Engineer: The target is a YopX-like domain protein from unclassified Caudoviricetes.

Target sequence: MIEIKFKGTHPQSNVVMAVCVIDWMNNEVYFEHDSDIGYGIEECKLKQFTGLKDKNGVDIYDGDLLKWDSVDLVMECKFELEDCAFVLSNARGKGGAMMNQDYMLNYRVINGD

Starting minibinder: GIKEKTKKYLRRFLRYLREQLEEIGEEELKEIFEEANLPPNLAPLILDIVKSDKEFEDLTEKQQEALFFAYQFVEYHFPEIRRRIYSQ

Predicted structure:
């Protein structure tokens, strides 16, 4: 089974962290390290795990920045509705490369660099 | 590292680019890179590789990786090229 998980932006702290519960019926999100309070789904800016890992085994999420060090290029992971898939996109917009596990072993997640 | 399966496709891609250089010339080949949204700083490097007559295995690691990066963009934007590379 493909691992299903999300991260989100905590509405009060603005820190990105793992989500432990999404309650669609009650419109509530609970964060892993602050599970006592539910926040509205839209407030949390949820980002889906792609199912793929970078060259260091780091999970790749929707919106992550990825760098190919030897060619000194940065790409963005985004979900492309027209392709129904996550793709690597360049700064000029539309998707520029397919994402699969073999390709992602050449990239490093650089969020927070 | 580049997987052996991927190296097979990169050898085919390099051959394809050399055939295109012969058939349509350098300016039209540059237009393919532009339509694929290839970063402009990589196009000269790829053209140098294509013109060099070196086998894929004789390219430096940086050259092999640049070619692989270019392949990802070209196959994404040109499904007919991807299909041609896969079917060889």
């Amino acid at each position: 089974m493909i691992e299903i998980k999300f991260k989100g932006t905590h509405p009060q702290s603005n820190v990105v962290m793992a989500v432990c519960v999404i309650d669609w019926m009650n419109n509530e999100v609970y964060f892993e390290h602050d599970s006592d309070i539910g926040y509205g789904i839209e407030e949390c800016k949820l980002k889906q795990f792609t199912g793929l890992k970078d060259k260091n085994g780091v999970d790749i999420y929707d919106g992550d920045l990825l760098k190919w060090d030897s060619v000194d290029l940065v790409m963005e992971c985004k979900f492309e509705l027209e392709d129904c898939a996550f793709v690597l996109s360049n700064a000029r917009g539309k998707g520029g490369a397919m994402m699969n596990q073999d390709y992602m072993l050449n990239y490093r997640v650089i969020n927070g660099d | 590292g580049i997987k052996e399966k991927t190296k097979k496709y990169l050898r085919r891609f390099l051959r394809y680019l050399r055939e295109q250089l012969e058939e349509i010339g350098e300016e039209e080949l540059k237009e393919i890179f532009e339509e694929a949204n290839l970063p402009p700083n990589l196009a000269p490097l790829i053209l140098d590789i294509v013109k060099s007559d070196k086998e894929f295995e004789d390219l430096t690691e940086k050259q092999q990786e640049a070619l692989f990066f270019a392949y990802q963009f070209v196959e994404y934007h040109f499904p007919e090229i991807r299909r041609r590379i896969y079917s060889q």

All structures and binding outcomes here are predictions, with no experiment behind them.

Engineer: The first trial is Glu65Tyr/Phe68Ile/Phe73Ile, in the binder's fourth helix. Glu65 hydrogen-bonds to target Trp68 and Ser70, Phe68 rests against target Trp68, Tyr103 and Asn106, and Phe73 covers target Met75, Gly96 and Ala97. Better, worse or a tie?

Analyst: Much worse, with no reliable binding pose predicted. Losing two aromatic rings and a polar anchor probably costs too much, though no single edit can be blamed. The starting design remains the incumbent.

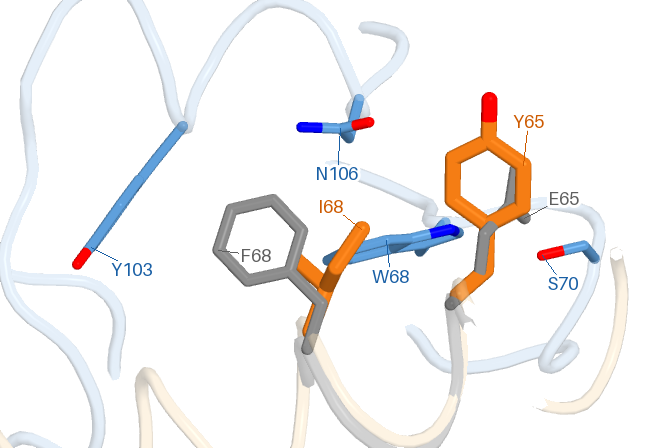
Glu65Tyr and Phe68Ile overlaid on the earlier pose near target Trp68, Ser70, Tyr103 and Asn106, with old side chains gray, new ones orange and target residues blue. Here and below, any dashes link polar atoms that lie close in one sampled model; the description keeps to bonds found in a majority of the models.

Engineer: How does predicted affinity change with Phe73Met alone, replacing the ring over target Met75, Gly96 and Ala97?

Analyst: It holds steady, so the incumbent stays. Methionine only grazes that patch, while binder Asn37 gains contact with target Lys94 and Gly95. The ring itself seems dispensable.

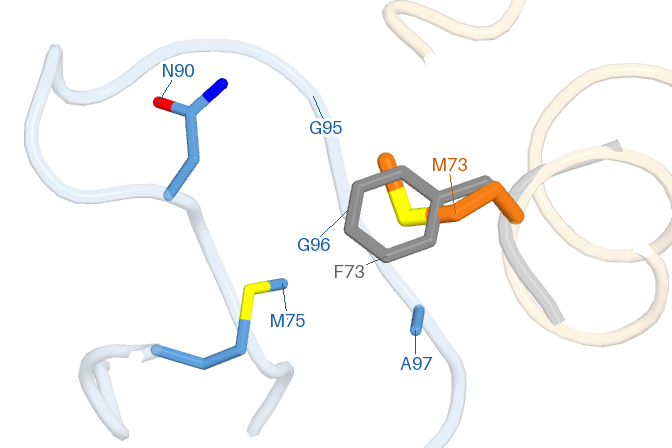
Phe73Met beside target Met75, Gly95, Gly96 and Ala97.

Engineer: Next is Lys3Gln/Glu65Trp/Phe68Ile. Binder Lys3 lies in the opening loop against target Asp102, while Glu65 and Phe68 flank target Trp68. Is predicted binding enhanced?

Analyst: No, greatly diminished, and the binder cannot be placed with confidence. Both triple edits so far remove Glu65 and introduce Ile68, making those changes suspects without separating them.

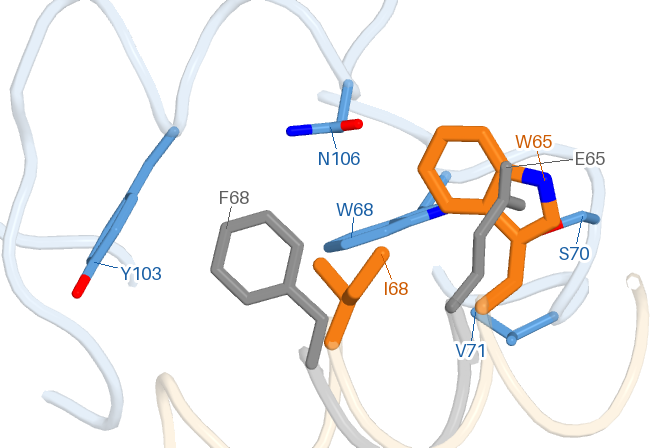
Glu65Trp and Phe68Ile overlaid on the earlier pose near target Trp68, Ser70, Tyr103 and Asn106.

Engineer: Leu42Glu changes a third-helix residue that touches target Leu73. Beneficial, detrimental or neutral?

Analyst: Beneficial in the prediction, and this becomes the incumbent. Glu42 lies against target Val71 instead, while binder Glu65 loses its hydrogen bond to target Trp68. A charged group may suit a partly exposed spot, but the contacts don't explain the gain.

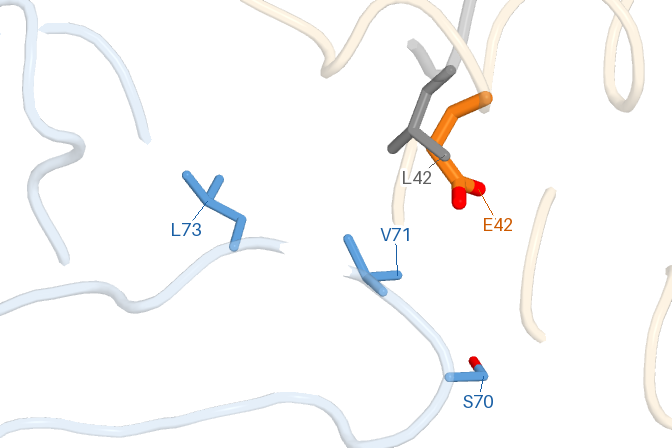
Leu42Glu near target Ser70, Val71 and Leu73.

Engineer: Binder Phe69, in the fourth helix, now touches target Trp68 and Val71. Does Phe69Val give the target a stronger partner?

Analyst: No, a computationally equivalent one, so Phe69 stays. Valine keeps both contacts and adds target Leu73, although binder Pro39 and Glu42 lose contact with that loop. A smaller hydrophobic group apparently suffices.

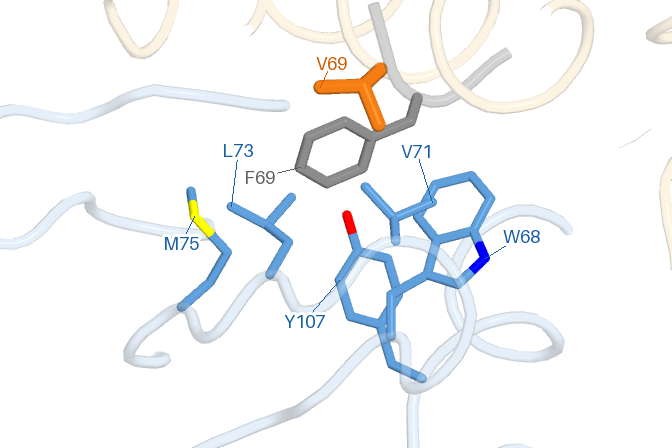
Phe69Val among target Trp68, Val71 and Leu73.

Engineer: Binder Glu75, also in the fourth helix, leans on target Met98 and Tyr103 and hydrogen-bonds to the latter. How would you tag Glu75Ile?

Analyst: Far worse, with no dependable pose computed. Isoleucine offers a greasy surface but cannot accept a hydrogen bond from tyrosine, which may be part of the problem.

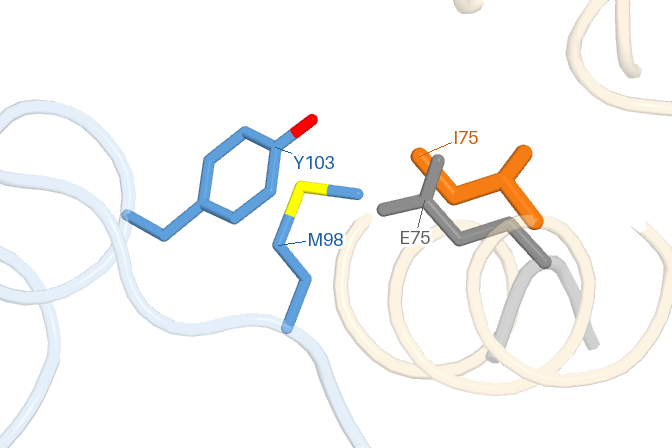
Glu75Ile beside target Met98 and Tyr103.

Engineer: Lys3Pro/Glu42Gln/Phe68Ala alters the residues touching target Asp102, target Val71 and the target's Trp68, Tyr103 and Asn106 cluster, respectively. What happens to predicted affinity?

Analyst: It falls. Pro3 makes no lasting contact, Gln42 shifts to target Leu73, and Ala68 reaches only target Trp68. A methyl group cannot span two aromatic neighbors, but any of these edits could contribute.

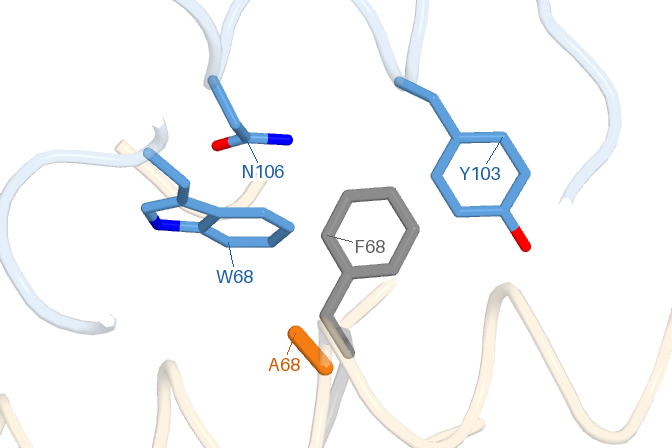
Phe68Ala beside target Trp68, Tyr103 and Asn106.

Engineer: Phe68Asp/Gln72Glu/Glu75Ala changes three binder residues that touch target Tyr103, with Gln72 also hydrogen-bonding to target Tyr107. Does it enhance modelled binding?

Analyst: No, it diminishes it sharply, leaving no trustworthy pose. The combination puts two new negative charges against an aromatic surface and removes the Glu75 hydrogen bond, all plausible costs.

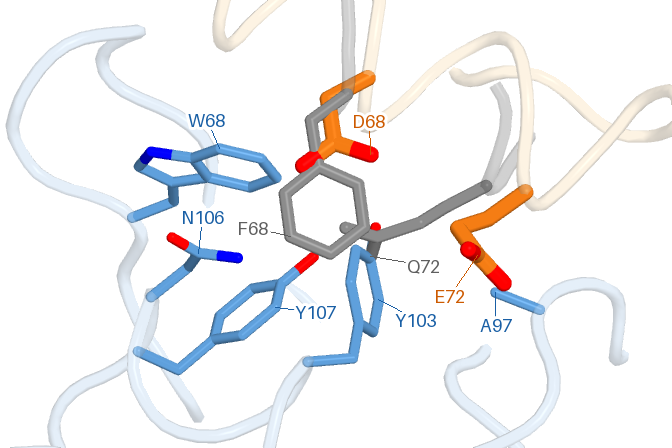
Gln72Glu and Phe68Asp near target Trp68, Tyr103 and Tyr107.

Engineer: What label fits Lys3Arg/Phe69Gln/Gln72Leu? The old residues meet target Asp102, target Trp68 and Val71, and target Tyr103 and Tyr107, respectively.

Analyst: Strongly detrimental, and the predicted placement is uncertain. Arginine preserves the charge, so I suspect the polar group on a hydrophobic patch at position 69, or the lost hydrogen bonding at 72. Neither is isolated.

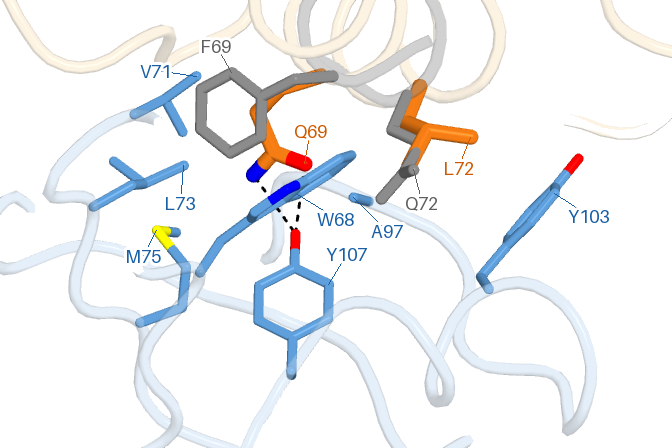
Phe69Gln and Gln72Leu near target Trp68, Val71, Tyr103 and Tyr107.

Engineer: Glu75Gln puts an amide in place of the acid beside target Met98 and Tyr103. Is that a stronger partner than the incumbent?

Analyst: No, a much weaker one by prediction, without a convincing pose. Glutamine has similar length and can hydrogen-bond, so the charged carboxylate probably matters.

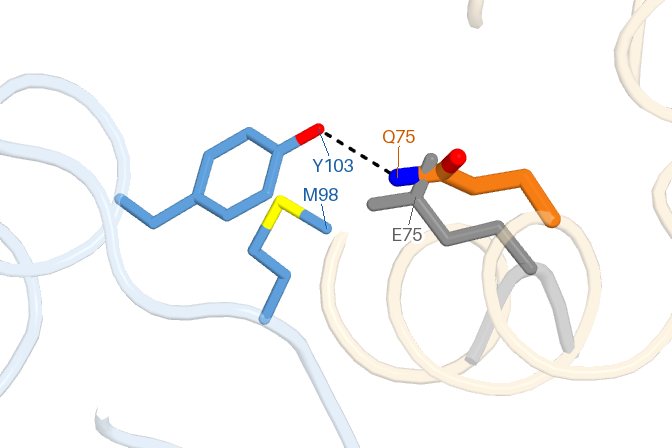
Glu75Gln beside target Met98 and Tyr103.

Engineer: Binder Tyr76, in the fourth helix, hydrogen-bonds to target Asp83 and covers target Val87 and Gly95 through Met98. Is Tyr76Leu better, worse or tied?

Analyst: Predicted worse. Leucine touches target Asp83, Val87, Gly96 and Met98, but loses the hydrogen bond and the contacts with target Gly95 and Ala97. This glycine-rich stretch likely prefers a broad, flat ring.

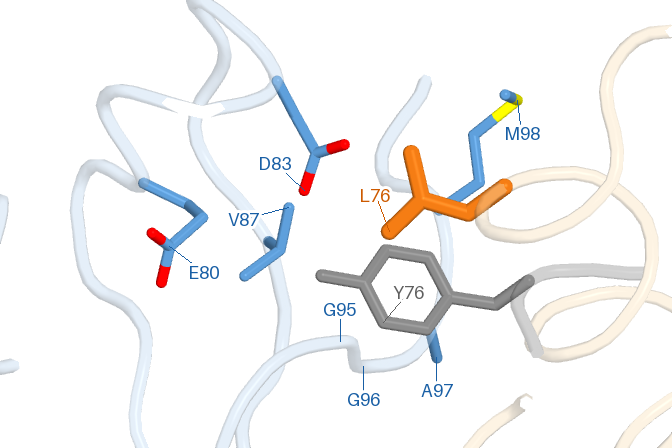
Tyr76Leu near target Asp83, Val87 and Gly95 through Met98.

Engineer: Binder Tyr86, in the fifth helix, just brushes target Met98 and Tyr103. What does Tyr86Phe do to predicted affinity?

Analyst: It falls steeply. Phe86 has no persistent target contact, and binder Arg82 loses touch with target Met98. The hydroxyl might help position this helix, but such light contacts don't account for so large a drop.

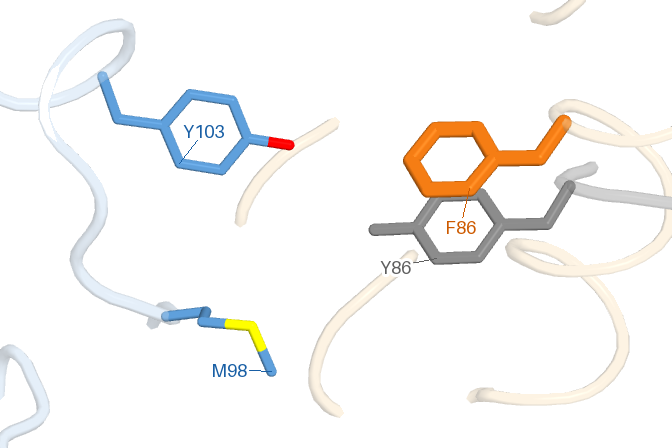
Tyr86Phe near target Met98 and Tyr103.

Engineer: Glu75Asp shortens the acid that meets target Met98 and Tyr103. Is predicted binding enhanced?

Analyst: No, heavily diminished. Asp75 still hydrogen-bonds to target Tyr103 but no longer lies snugly against it or Met98, and binder Arg82 also leaves target Met98. Taken with isoleucine and glutamine, this suggests the position needs both glutamate's charge and its reach.

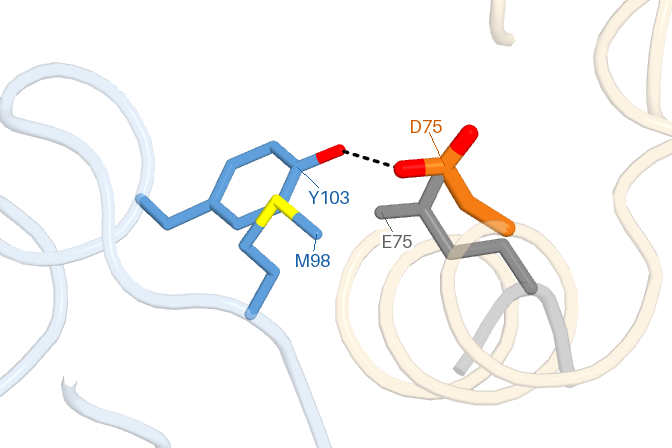
Glu75Asp beside target Met98 and Tyr103.

Engineer: Gly1His changes the binder's first residue, which only skims target Asn106. Beneficial, detrimental or neutral?

Analyst: Beneficial as modelled, so His1 joins Glu42 in the incumbent. It forms a backbone hydrogen bond with target Asn106. A residue less flexible than glycine may help settle the chain end.

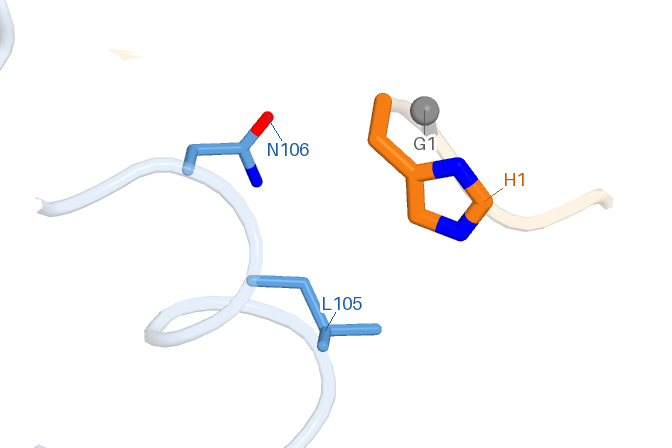
Gly1His near target Leu105 and Asn106.

Engineer: Does Glu42Gln alone, at the contact with target Val71, make a stronger partner?

Analyst: No, the prediction is a far weaker one. Gln42 moves to target Leu73, as in the earlier combination, and binder Glu65 regains hydrogen bonds to target Trp68 and Ser70. Those additions don't explain a loss. Since glutamate beats both leucine and glutamine, its charge seems to matter.

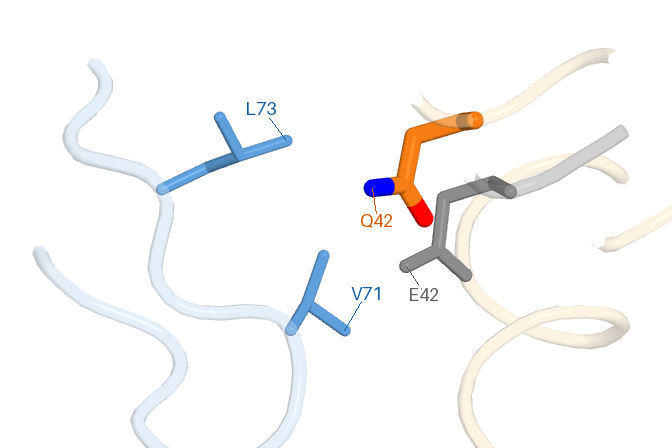
Glu42Gln near target Val71 and Leu73.

Engineer: Consider Asn37Gly/Phe68Tyr/Phe73Met. In the incumbent, loop residue Asn37 touches target Gly95, Phe68 meets target Trp68 and Tyr103, and Phe73 meets target Leu73, Met75 and Gly96. Better, worse or a tie?

Analyst: Predicted better, and all three edits are kept. Tyr68 holds both aromatic contacts and adds target Asn106, while Met73 lies on target Met75, Gly95 and Gly96. Gly37 makes only faint contact, but nearby Glu35 gains a salt bridge to target Lys94, perhaps through added loop flexibility. The His1 hydrogen bond disappears. Phe73Met was neutral alone in an earlier design, and neither other edit is isolated, so credit stays with the combination.

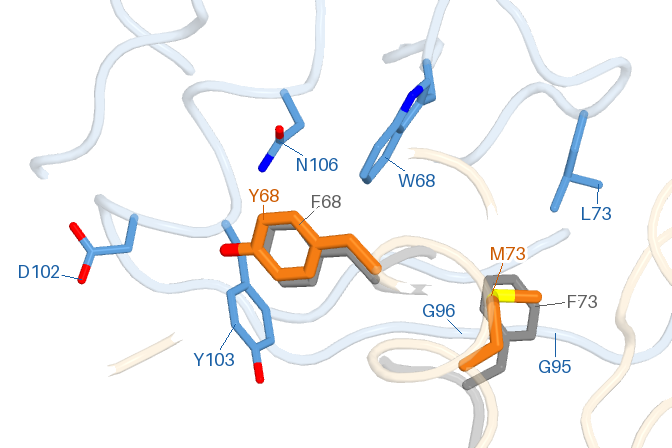
Phe73Met and Phe68Tyr near target Trp68, Gly95, Gly96, Tyr103 and Asn106.

Engineer: Which design is best overall?

Analyst: That one, carrying Gly1His/Asn37Gly/Leu42Glu/Phe68Tyr/Phe73Met. It is predicted to bind far better than the start, with a confidently modelled interface.

Final sequence: HIKEKTKKYLRRFLRYLREQLEEIGEEELKEIFEEAGLPPNEAPLILDIVKSDKEFEDLTEKQQEALYFAYQMVEYHFPEIRRRIYSQ

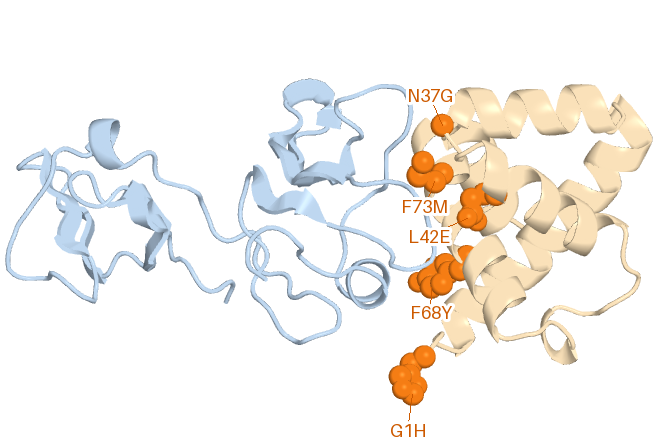
The whole final complex, with the target pale blue, the binder pale orange and side chains that differ from the start as orange spheres.

Engineer: What does this target want from a binder?

Analyst: The predictions favor an interface carried by the binder's fourth helix. Glu75 belongs against target Met98 and Tyr103, and Tyr76 over target Val87 and Gly96 through Met98. Positions 69 and 73 are hydrophobic but accept valine and methionine, respectively. An aromatic ring at 68, between target Trp68 and Tyr103, and Gln72, bonded to target Tyr107, also look favored, though both are only changed in combinations.

Around that helix, the predictions favor binder Glu42, Tyr86 and His1. In the best design, binder Lys3 and Glu35 also form salt bridges with target Asp102 and Lys94.

Avoid shortening or neutralizing Glu75, neutralizing Glu42, replacing the Tyr76 ring with leucine, or removing the Tyr86 hydroxyl. Even conservative-looking edits can carry large predicted costs here.